Scientist: The target is the ribonuclease P protein component from Bacillus velezensis: MKKRNRLKKNEDFQKVFKRGTSMANRQFVLYTLDQPKQEELRVGLSVSKKIGNAVVRNRVKRLIRQAVQEEKELLKPKDFIIIARKPAGDLSFEETKKSLQHLFRKTSLYKKSSSK

The starting nanobody, numbered sequentially along its chain, is: QVQLVESGGGLVQAGGSLRLSCAASGFGSIIIAMGWYRQAPGKQRELVAAILDGGVILYADFVKGRFTISRGNAKNTVYLQMNSLSVEDTAVYYCATKDAPRLYEPSKEYWGQGTQVTVSS

Modelled complex:
């Protein structure tokens, strides 16, 4: 993912944490916040040491980033934080993508169809 | 029967230090965030520091490196080490958590009773 799509600043994480909404499934927690006049989505990741060693954590980060990149053009330009819960460490890419898509639907992150 | 119990507050002279602790119990699921808020008389409650599951740590701008949040290894416990305290830090400090929700439910927030921190000049 490109630098402009990464949520990095402490104050921006704080805004999402304090003012955003959150929802979880078995593998992930998703925090989201609408920012006025935002043109592109920004994603922050949190993958704890509880998931596994550095190899496992880096793999989980790569899978999440790839899944978000594939969905990027379909998602609203919001700020969001994805927390990988322990079961996320065992997922394939397809399972990771499906789990995140479920949360994106449940939190209304997909852009609406313009027809009808 | 979720309970958050703060301790470590008290009276301290300016420039001094205090260590707050918060023990969380009664959770049937995973705590996804723990943090500290404070409220001075006549002011709104404000975030001091938070630690998210996964290791992201957030500090309010007024902390300016003086405070450190950490988690305990043996329990659902969070600490706030407060150094270089000033009169402006006088407030009730509250421990707060967000619970990992049941599937497909929003997160729930829980609050402790608060512990008084008073900084004298």
């Amino acid at each position: 993912m490109k630098k402009r799509n990464r949520l990095k600043k402490n104050e921006d994480f704080q805004k999402v944490f304090k003012r955003g909404t959150s929802m979880a499934n078995r593998q992930f927690v998703l925090y989201t916040l609408d920012q006025p006049k935002q043109e592109e989505l920004r994603v922050g990741l949190s993958v704890s040491k509880k998931i596994g060693n550095a190899v496992v954590r880096n793999r989980v980060k790569r899978l999440i980033r790839q899944a978000v990149q594939e969905e990027k053009e379909l998602l609203k330009p919001k700020d969001f934080i994805i927390i990988a819960r322990k079961p996320a460490g065992d997922l394939s890419f397809e399972e990771t993508k499906k789990s995140l898509q479920h949360l994106f639907r449940k939190t209304s992150l997909y852009k609406k169809s313009s027809s009808k | 029967q979720v309970q958050l119990v703060e301790s470590g507050g008290g009276l301290v002279q300016a420039g001094g230090s205090l260590r707050l602790s918060c023990a969380a119990s009664g959770f049937g699921s995973i705590i996804i965030a723990m943090g500290w808020y404070r409220q001075a008389p006549g002011k709104q409650r404000e975030l001091v520091a938070a630690i998210l599951d996964g290791g992201v740590i957030l500090y309010a701008d007024f902390v300016k490196g003086r405070f450190t949040i950490s988690r305990g290894n043996a329990k659902n416990t969070v600490y706030l080490q407060m150094n270089s305290l000033s009169v402006e830090d006088t407030a009730v400090y509250y421990c707060a958590t967000k619970d990992a929700p049941r599937l497909y439910e929003p997160s729930k927030e829980y609050w402790g009773q608060g512990t008084q921190v008073t900084v004298s000049s």

Colleague: Every structure and every statement about binding here comes from prediction, not measurement.

Scientist: What do Leu52Val and Asp53Val do in the binder's CDR2 loop?

Colleague: That design ranks lower than the start, which stays as the parent. Neither is placed reliably on the target, so contacts can't explain the difference.

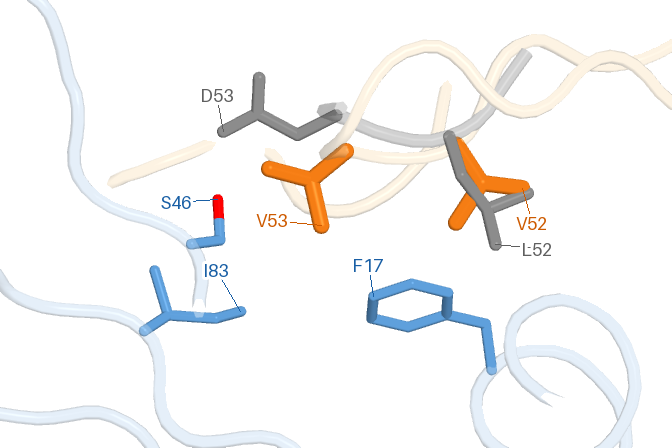
Leu52Val and Asp53Val, with the old binder laid onto the new pose, old side chains gray, new ones orange, and target Phe17, Ser46 and Ile83 blue. Only one of the repeated predictions is pictured each time, with dashes for its possible hydrogen bonds; the text counts only contacts that most of the models share.

Scientist: And Pro106Phe, in CDR3?

Colleague: It is predicted to boost binding, and this design becomes the parent. The binder now has a credible pose, with its new ring against target Thr21, Met23 and Thr107. Phenylalanine probably covers more nonpolar surface, and removing proline may also free the backbone.

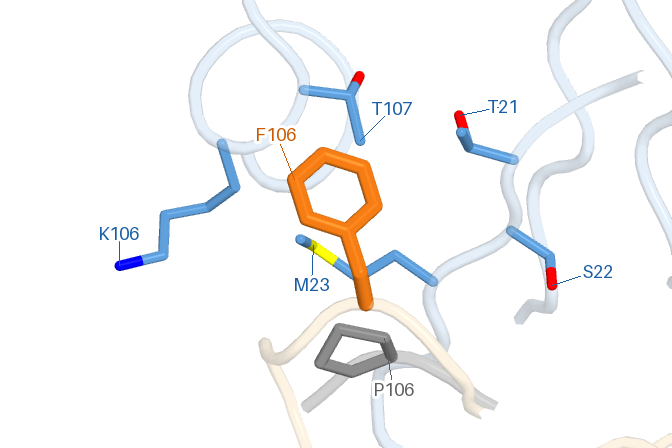
Pro106Phe beside target Thr21, Met23 and Thr107.

Scientist: How about Tyr59His in CDR2 with Glu105Phe in CDR3?

Colleague: The pair ranks lower than the parent. Position 59 keeps its backbone hydrogen bond to target Gln14 but loses the one to Asn10, while Phe105 only grazes target Met23. Despite new contacts elsewhere, binder Tyr104 loses its backbone pairing with target Ala24, suggesting that both loops shift.

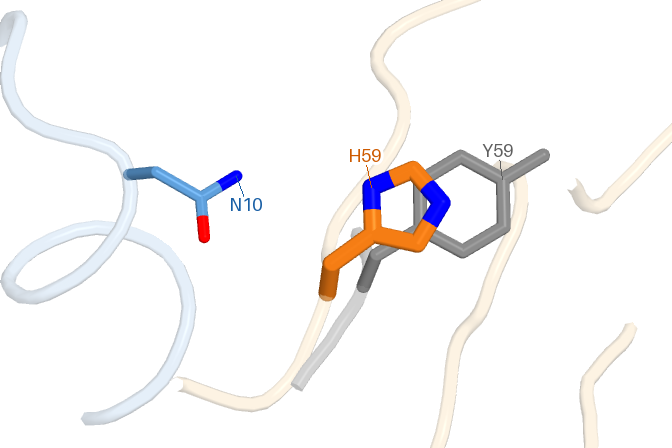
Tyr59His beside target Asn10.

Scientist: What about Val56Thr in CDR2 and Tyr104Val in CDR3?

Colleague: Together they are predicted to diminish binding. Val104 keeps the tyrosine's contacts and adds target Lys106. Thr56 hydrogen-bonds to target Ser46 but gives up valine's contact with Phe13, so lost hydrophobic packing may be the cost.

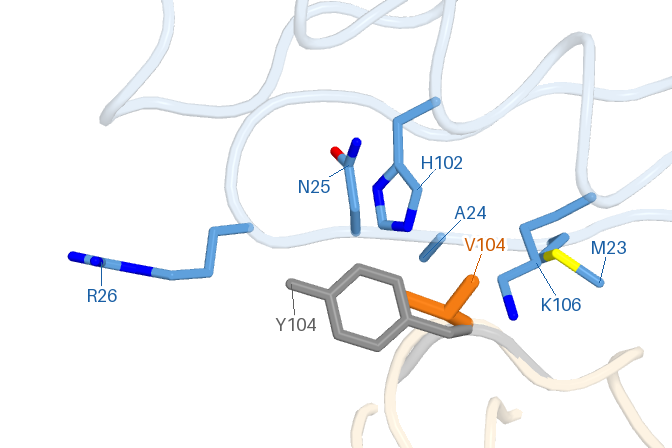
Tyr104Val among target Ala24, Asn25, His102 and Lys106.

Scientist: Suppose CDR2 takes Gly54Phe and CDR3 takes Lys98Ile?

Colleague: The design ranks far lower, with no dependable pose. In the parent, the Gly54 backbone hydrogen-bonds to target Ser46, while Lys98 lies against target Phe17 and Tyr31 and bonds to the Phe17 backbone. A ring may not fit at 54, and isoleucine's side chain cannot donate that bond; either could be responsible.

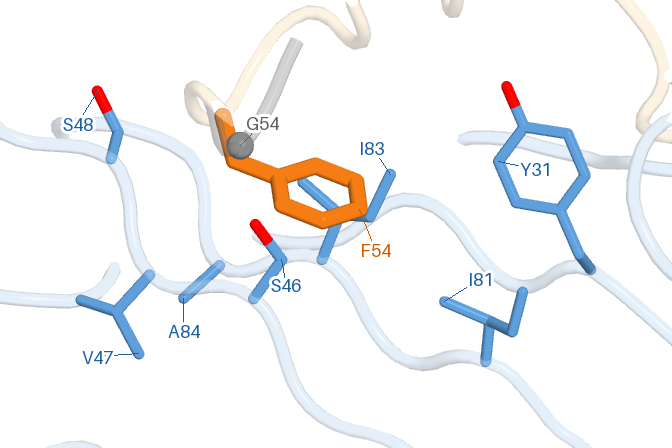
Gly54Phe, with the variant laid onto the parent's pose, near target Tyr31, Ser46 and Ile83.

Scientist: What happens with Ile32His in CDR1 plus Tyr104Arg?

Colleague: They are predicted to be tolerated, ranking about level, so the parent stays. His32 keeps contact with target Val29 and adds packing and a hydrogen bond with Tyr31. Arg104 loses the tyrosine's hold on target Ala24, Asn25 and His102. The gains and losses may cancel.

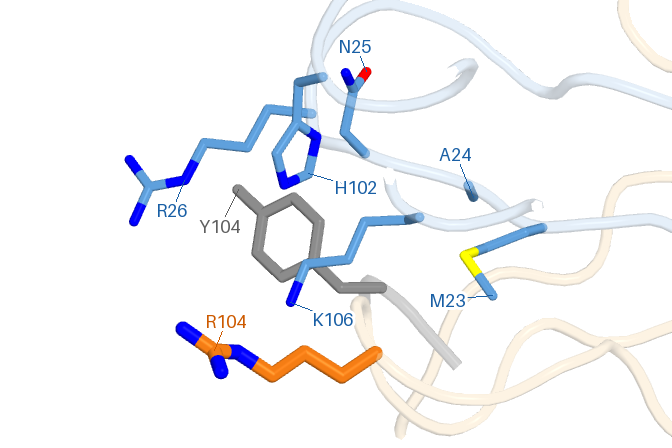
Tyr104Arg near target Met23, Ala24, Asn25 and His102.

Scientist: And Glu105Tyr alone?

Colleague: That is predicted to be severely damaging. Glutamate only skims target Ser22, Met23 and Ala24, yet with tyrosine the pose becomes uncertain. Such light contacts don't explain so large an effect.

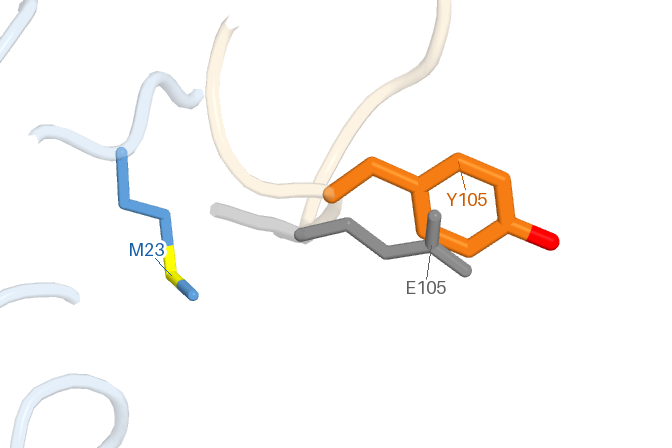
Glu105Tyr beside target Met23.

Scientist: How do Gly55Val and Val56Leu fare in CDR2?

Colleague: They rank far higher, and both enter the parent. Where glycine hardly reached target Ser46, Val55 rests against Ser46, Val47, Ser48 and Ile83. Leu56 retains target Phe13 and Ser46 and also reaches Ile83. The added nonpolar bulk seems to fill space over the target's sheet, outweighing losses such as binder Gly54's hydrogen bond, though neither mutation can be credited alone.

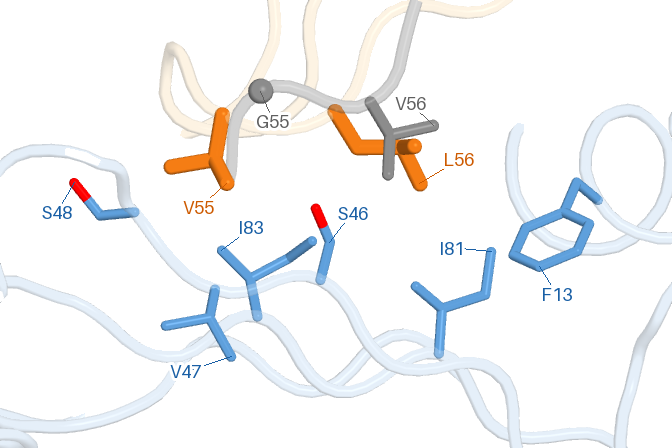
Gly55Val and Val56Leu with target Phe13, Ser46, Val47, Ser48 and Ile83.

Scientist: What of Leu52Phe with Glu105Trp?

Colleague: Predicted binding is sharply diminished, and no reliable pose remains. Leu52 sits against target Phe17 and Tyr31, where a ring may be too bulky. Glu105 has little contact, but tyrosine there was enough to unsettle an earlier parent, so tryptophan is also suspect.

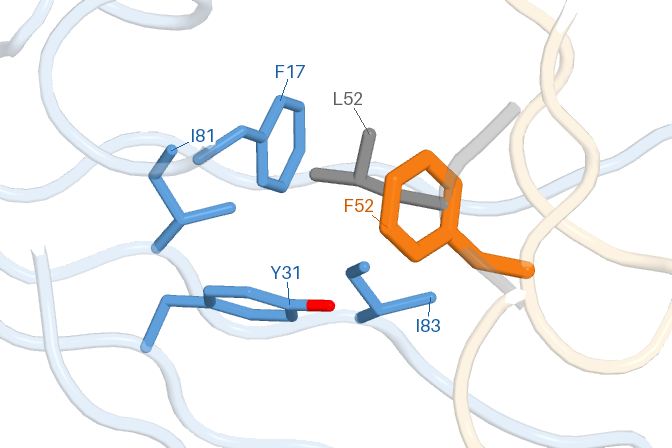
Leu52Phe among target Phe17, Tyr31, Ile81 and Ile83.

Scientist: What does Leu58Ile do in CDR2?

Colleague: It ranks far lower. Leucine lies against Phe13 and Phe17 on a target helix, and isoleucine keeps both while adding Gln14, so the contacts don't account for the drop. Branching closer to the backbone might strain the fit.

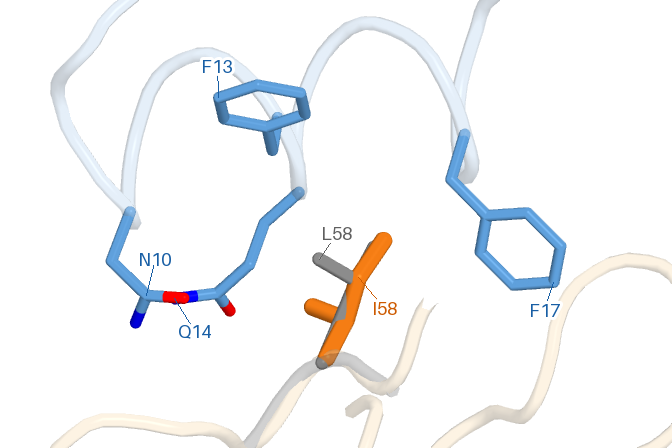
Leu58Ile beside target Phe13, Gln14 and Phe17.

Scientist: And Leu52Ile together with Glu105Asp?

Colleague: These are predicted to be highly damaging. Ile52 keeps target Phe17 and Tyr31 and adds Ile83, while the shorter Asp105 makes no lasting contact. Nearby, binder Ile32 loses target Ser22 and Tyr31, and binder Ala33 loses Phe17. Even these conservative swaps may displace the neighboring CDR1.

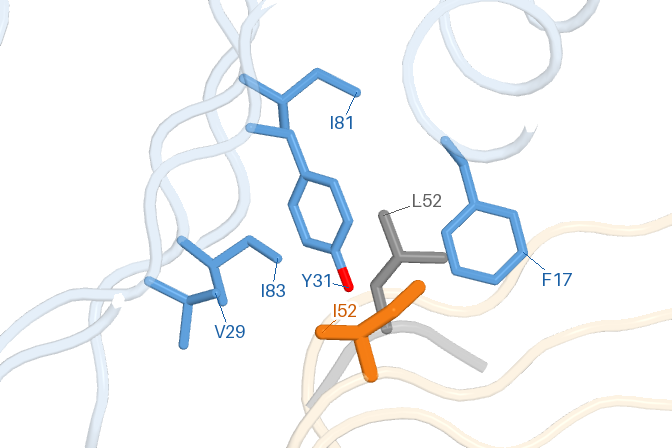
Leu52Ile with target Phe17, Tyr31 and Ile83.

Scientist: Where does a design with Val55Ala and Tyr59Asn rank?

Colleague: Lower than the parent. Alanine gives up valine's packing and merely brushes target Ser48, whereas Asn59 preserves the backbone bonds to target Asn10 and Gln14. That points toward lost bulk at 55, although binder Asp61 also loses its bond to Asn10.

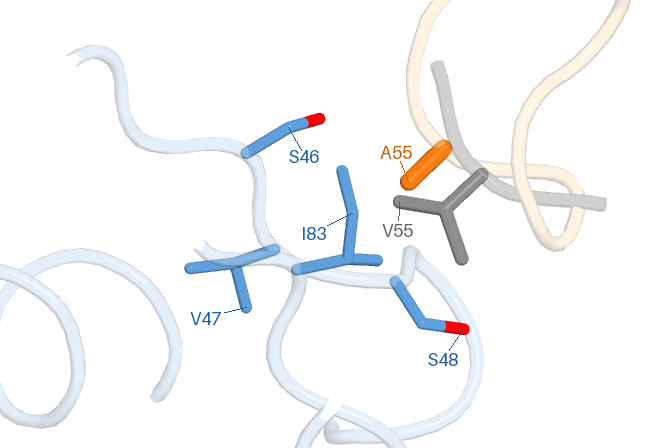
Val55Ala near target Ser46, Val47, Ser48 and Ile83.

Scientist: What comes of Asp99Ala and Tyr104Leu, both in CDR3?

Colleague: The pair is predicted to be advantageous and is carried forward. Leu104 keeps the backbone pairing with target Ala24 and the contacts with Asn25 and His102, and adds Lys106. Binder Ser107 gains a bond to the backbone of target Ser22. Position 99 makes no stable contact before or after, but could contribute through loop shape.

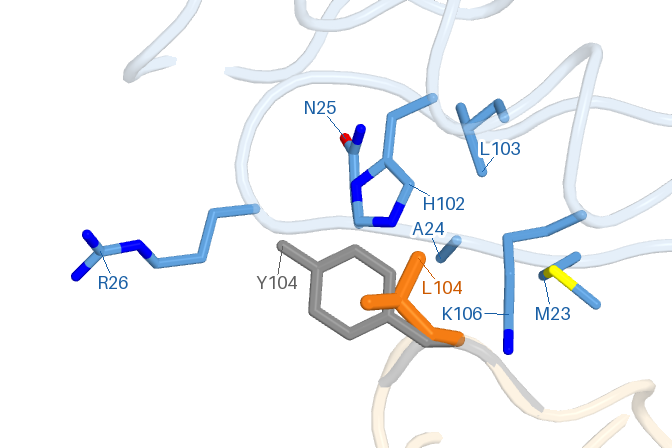
Tyr104Leu among target Ala24, Asn25, His102 and Lys106.

Scientist: How about Leu56Ile in CDR2 and Leu103Val in CDR3?

Colleague: That design ranks much lower. Ile56 touches the same target residues as leucine, but Val103 keeps only target Asn25, losing Ala24 and Arg26. Binder Asp61 also loses its bond to target Asn10. Shorter reach at 103 is a plausible cause, though it isn't isolated.

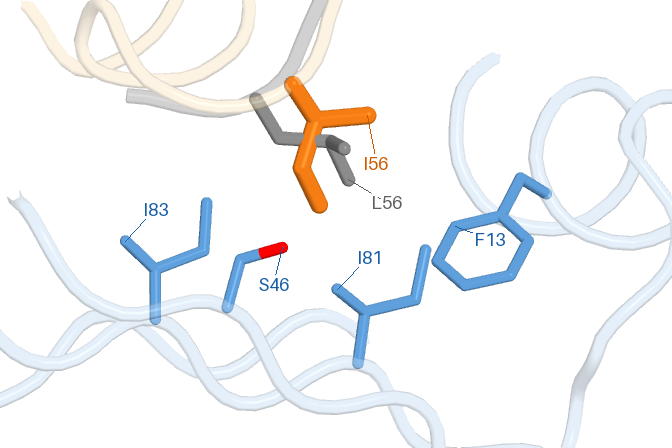
Leu56Ile beside target Phe13, Ser46 and Ile83.

Scientist: And Ile32Asn with Leu104Gly?

Colleague: They are predicted to diminish binding. Asn32 retains target Val29 but loses Ser22 and the backbone bond to Tyr31. Gly104 still pairs with target Ala24 and trades leucine's packing for a backbone bond to Lys106. Both remove nonpolar surface, so either might matter.

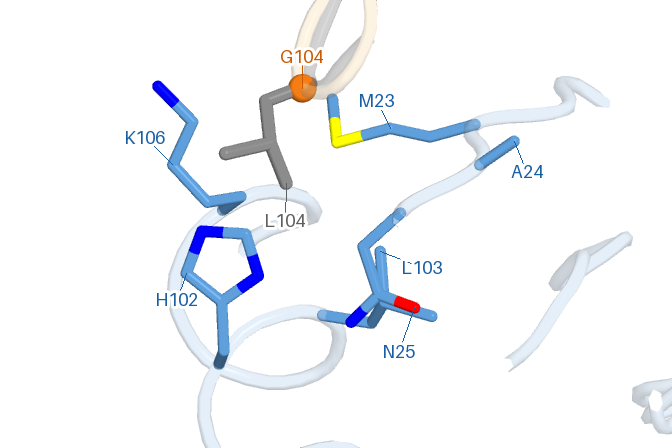
Leu104Gly near target Ala24, Asn25, His102 and Lys106.

Scientist: What if Leu104Gly comes with Phe106Tyr instead?

Colleague: The ranking is essentially unchanged, and the parent is kept. Tyr106 covers target Thr21, Met23 and Thr107 as phenylalanine does, and Gly104 again makes its backbone bonds. This suggests that the side chain at 104 is dispensable, and that Ile32Asn is the likelier liability in the previous design.

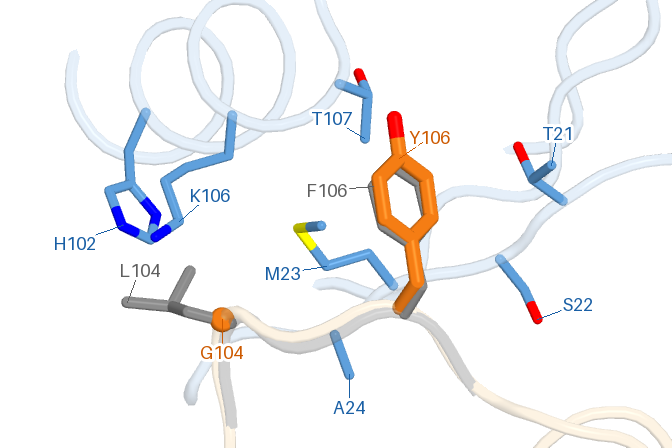
Leu104Gly and Phe106Tyr with target Thr21, Met23, Ala24, Lys106 and Thr107.

Scientist: What is the effect of Leu56Thr and Tyr59Phe?

Colleague: The combination is predicted to be damaging. Phe59 keeps the backbone bonds to target Asn10 and Gln14. Thr56 hydrogen-bonds to target Ser46 but lets go of Phe13 and Ile83. As with the earlier threonine, a polar bond appears to be a poor exchange for hydrophobic contact.

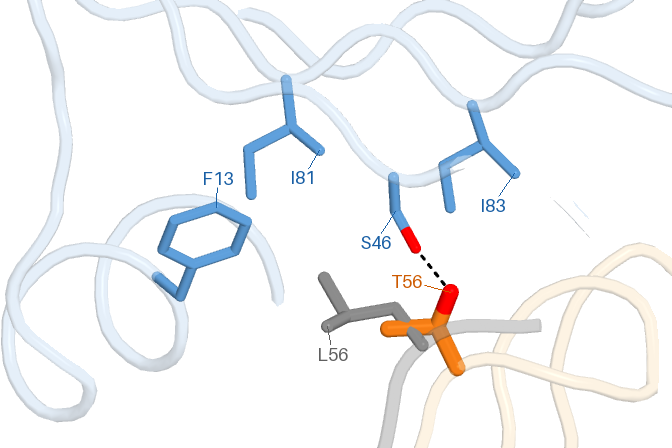
Leu56Thr beside target Phe13, Ser46 and Ile83.

Scientist: And Asp53Pro with Leu104Phe?

Colleague: This design ranks lower. Pro53 gains target Ile83 and a backbone bond to Ser46, but loses aspartate's contact with Val29 and salt bridge to Arg85. Phe104 loses target Lys106, and binder Ile32 loses its contacts too. The missing charge pair may contribute, but these effects can't be separated.

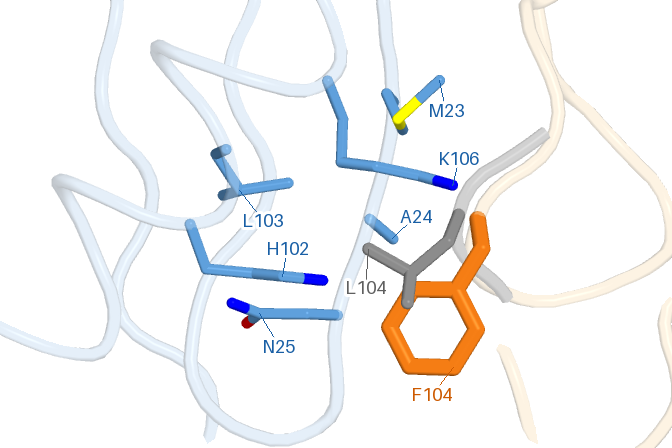
Leu104Phe among target Ala24, Asn25, His102 and Lys106.

Scientist: Which design is best overall?

Colleague: The one carrying Gly55Val, Val56Leu, Asp99Ala, Tyr104Leu and Pro106Phe, which ranks far higher than the start and has a confidently predicted interface: QVQLVESGGGLVQAGGSLRLSCAASGFGSIIIAMGWYRQAPGKQRELVAAILDGVLILYADFVKGRFTISRGNAKNTVYLQMNSLSVEDTAVYYCATKAAPRLLEFSKEYWGQGTQVTVSS

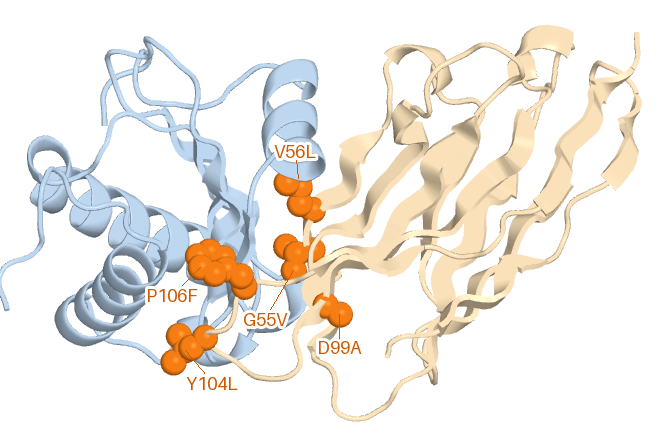
The whole complex, with the target pale blue, the binder pale orange and side chains that differ from the start as orange spheres.

Scientist: So what does this target want from a binder?

Colleague: The predictions favor well-fitted aliphatic side chains in CDR2: Val55 and Leu56 over target Ser46 and Ile83, and leucines at 52 and 58 around target Phe17. In CDR3 they favor an aromatic ring at 106 against target Thr21, Met23 and Thr107, and probably leucine's reach at 103. Binder positions 59 and 104 hydrogen-bond through their backbones, and 104 appears to accept varied side chains.

On the weaker evidence of paired mutations, they also favor keeping binder Ile32, Gly54, Lys98 and the Asp53 salt bridge to target Arg85. The clearest things to avoid in the binder are isoleucine at 58 and tyrosine at 105, where every design replacing glutamate ranks lower. Threonine at 56 and a small residue at 55 also look unfavorable.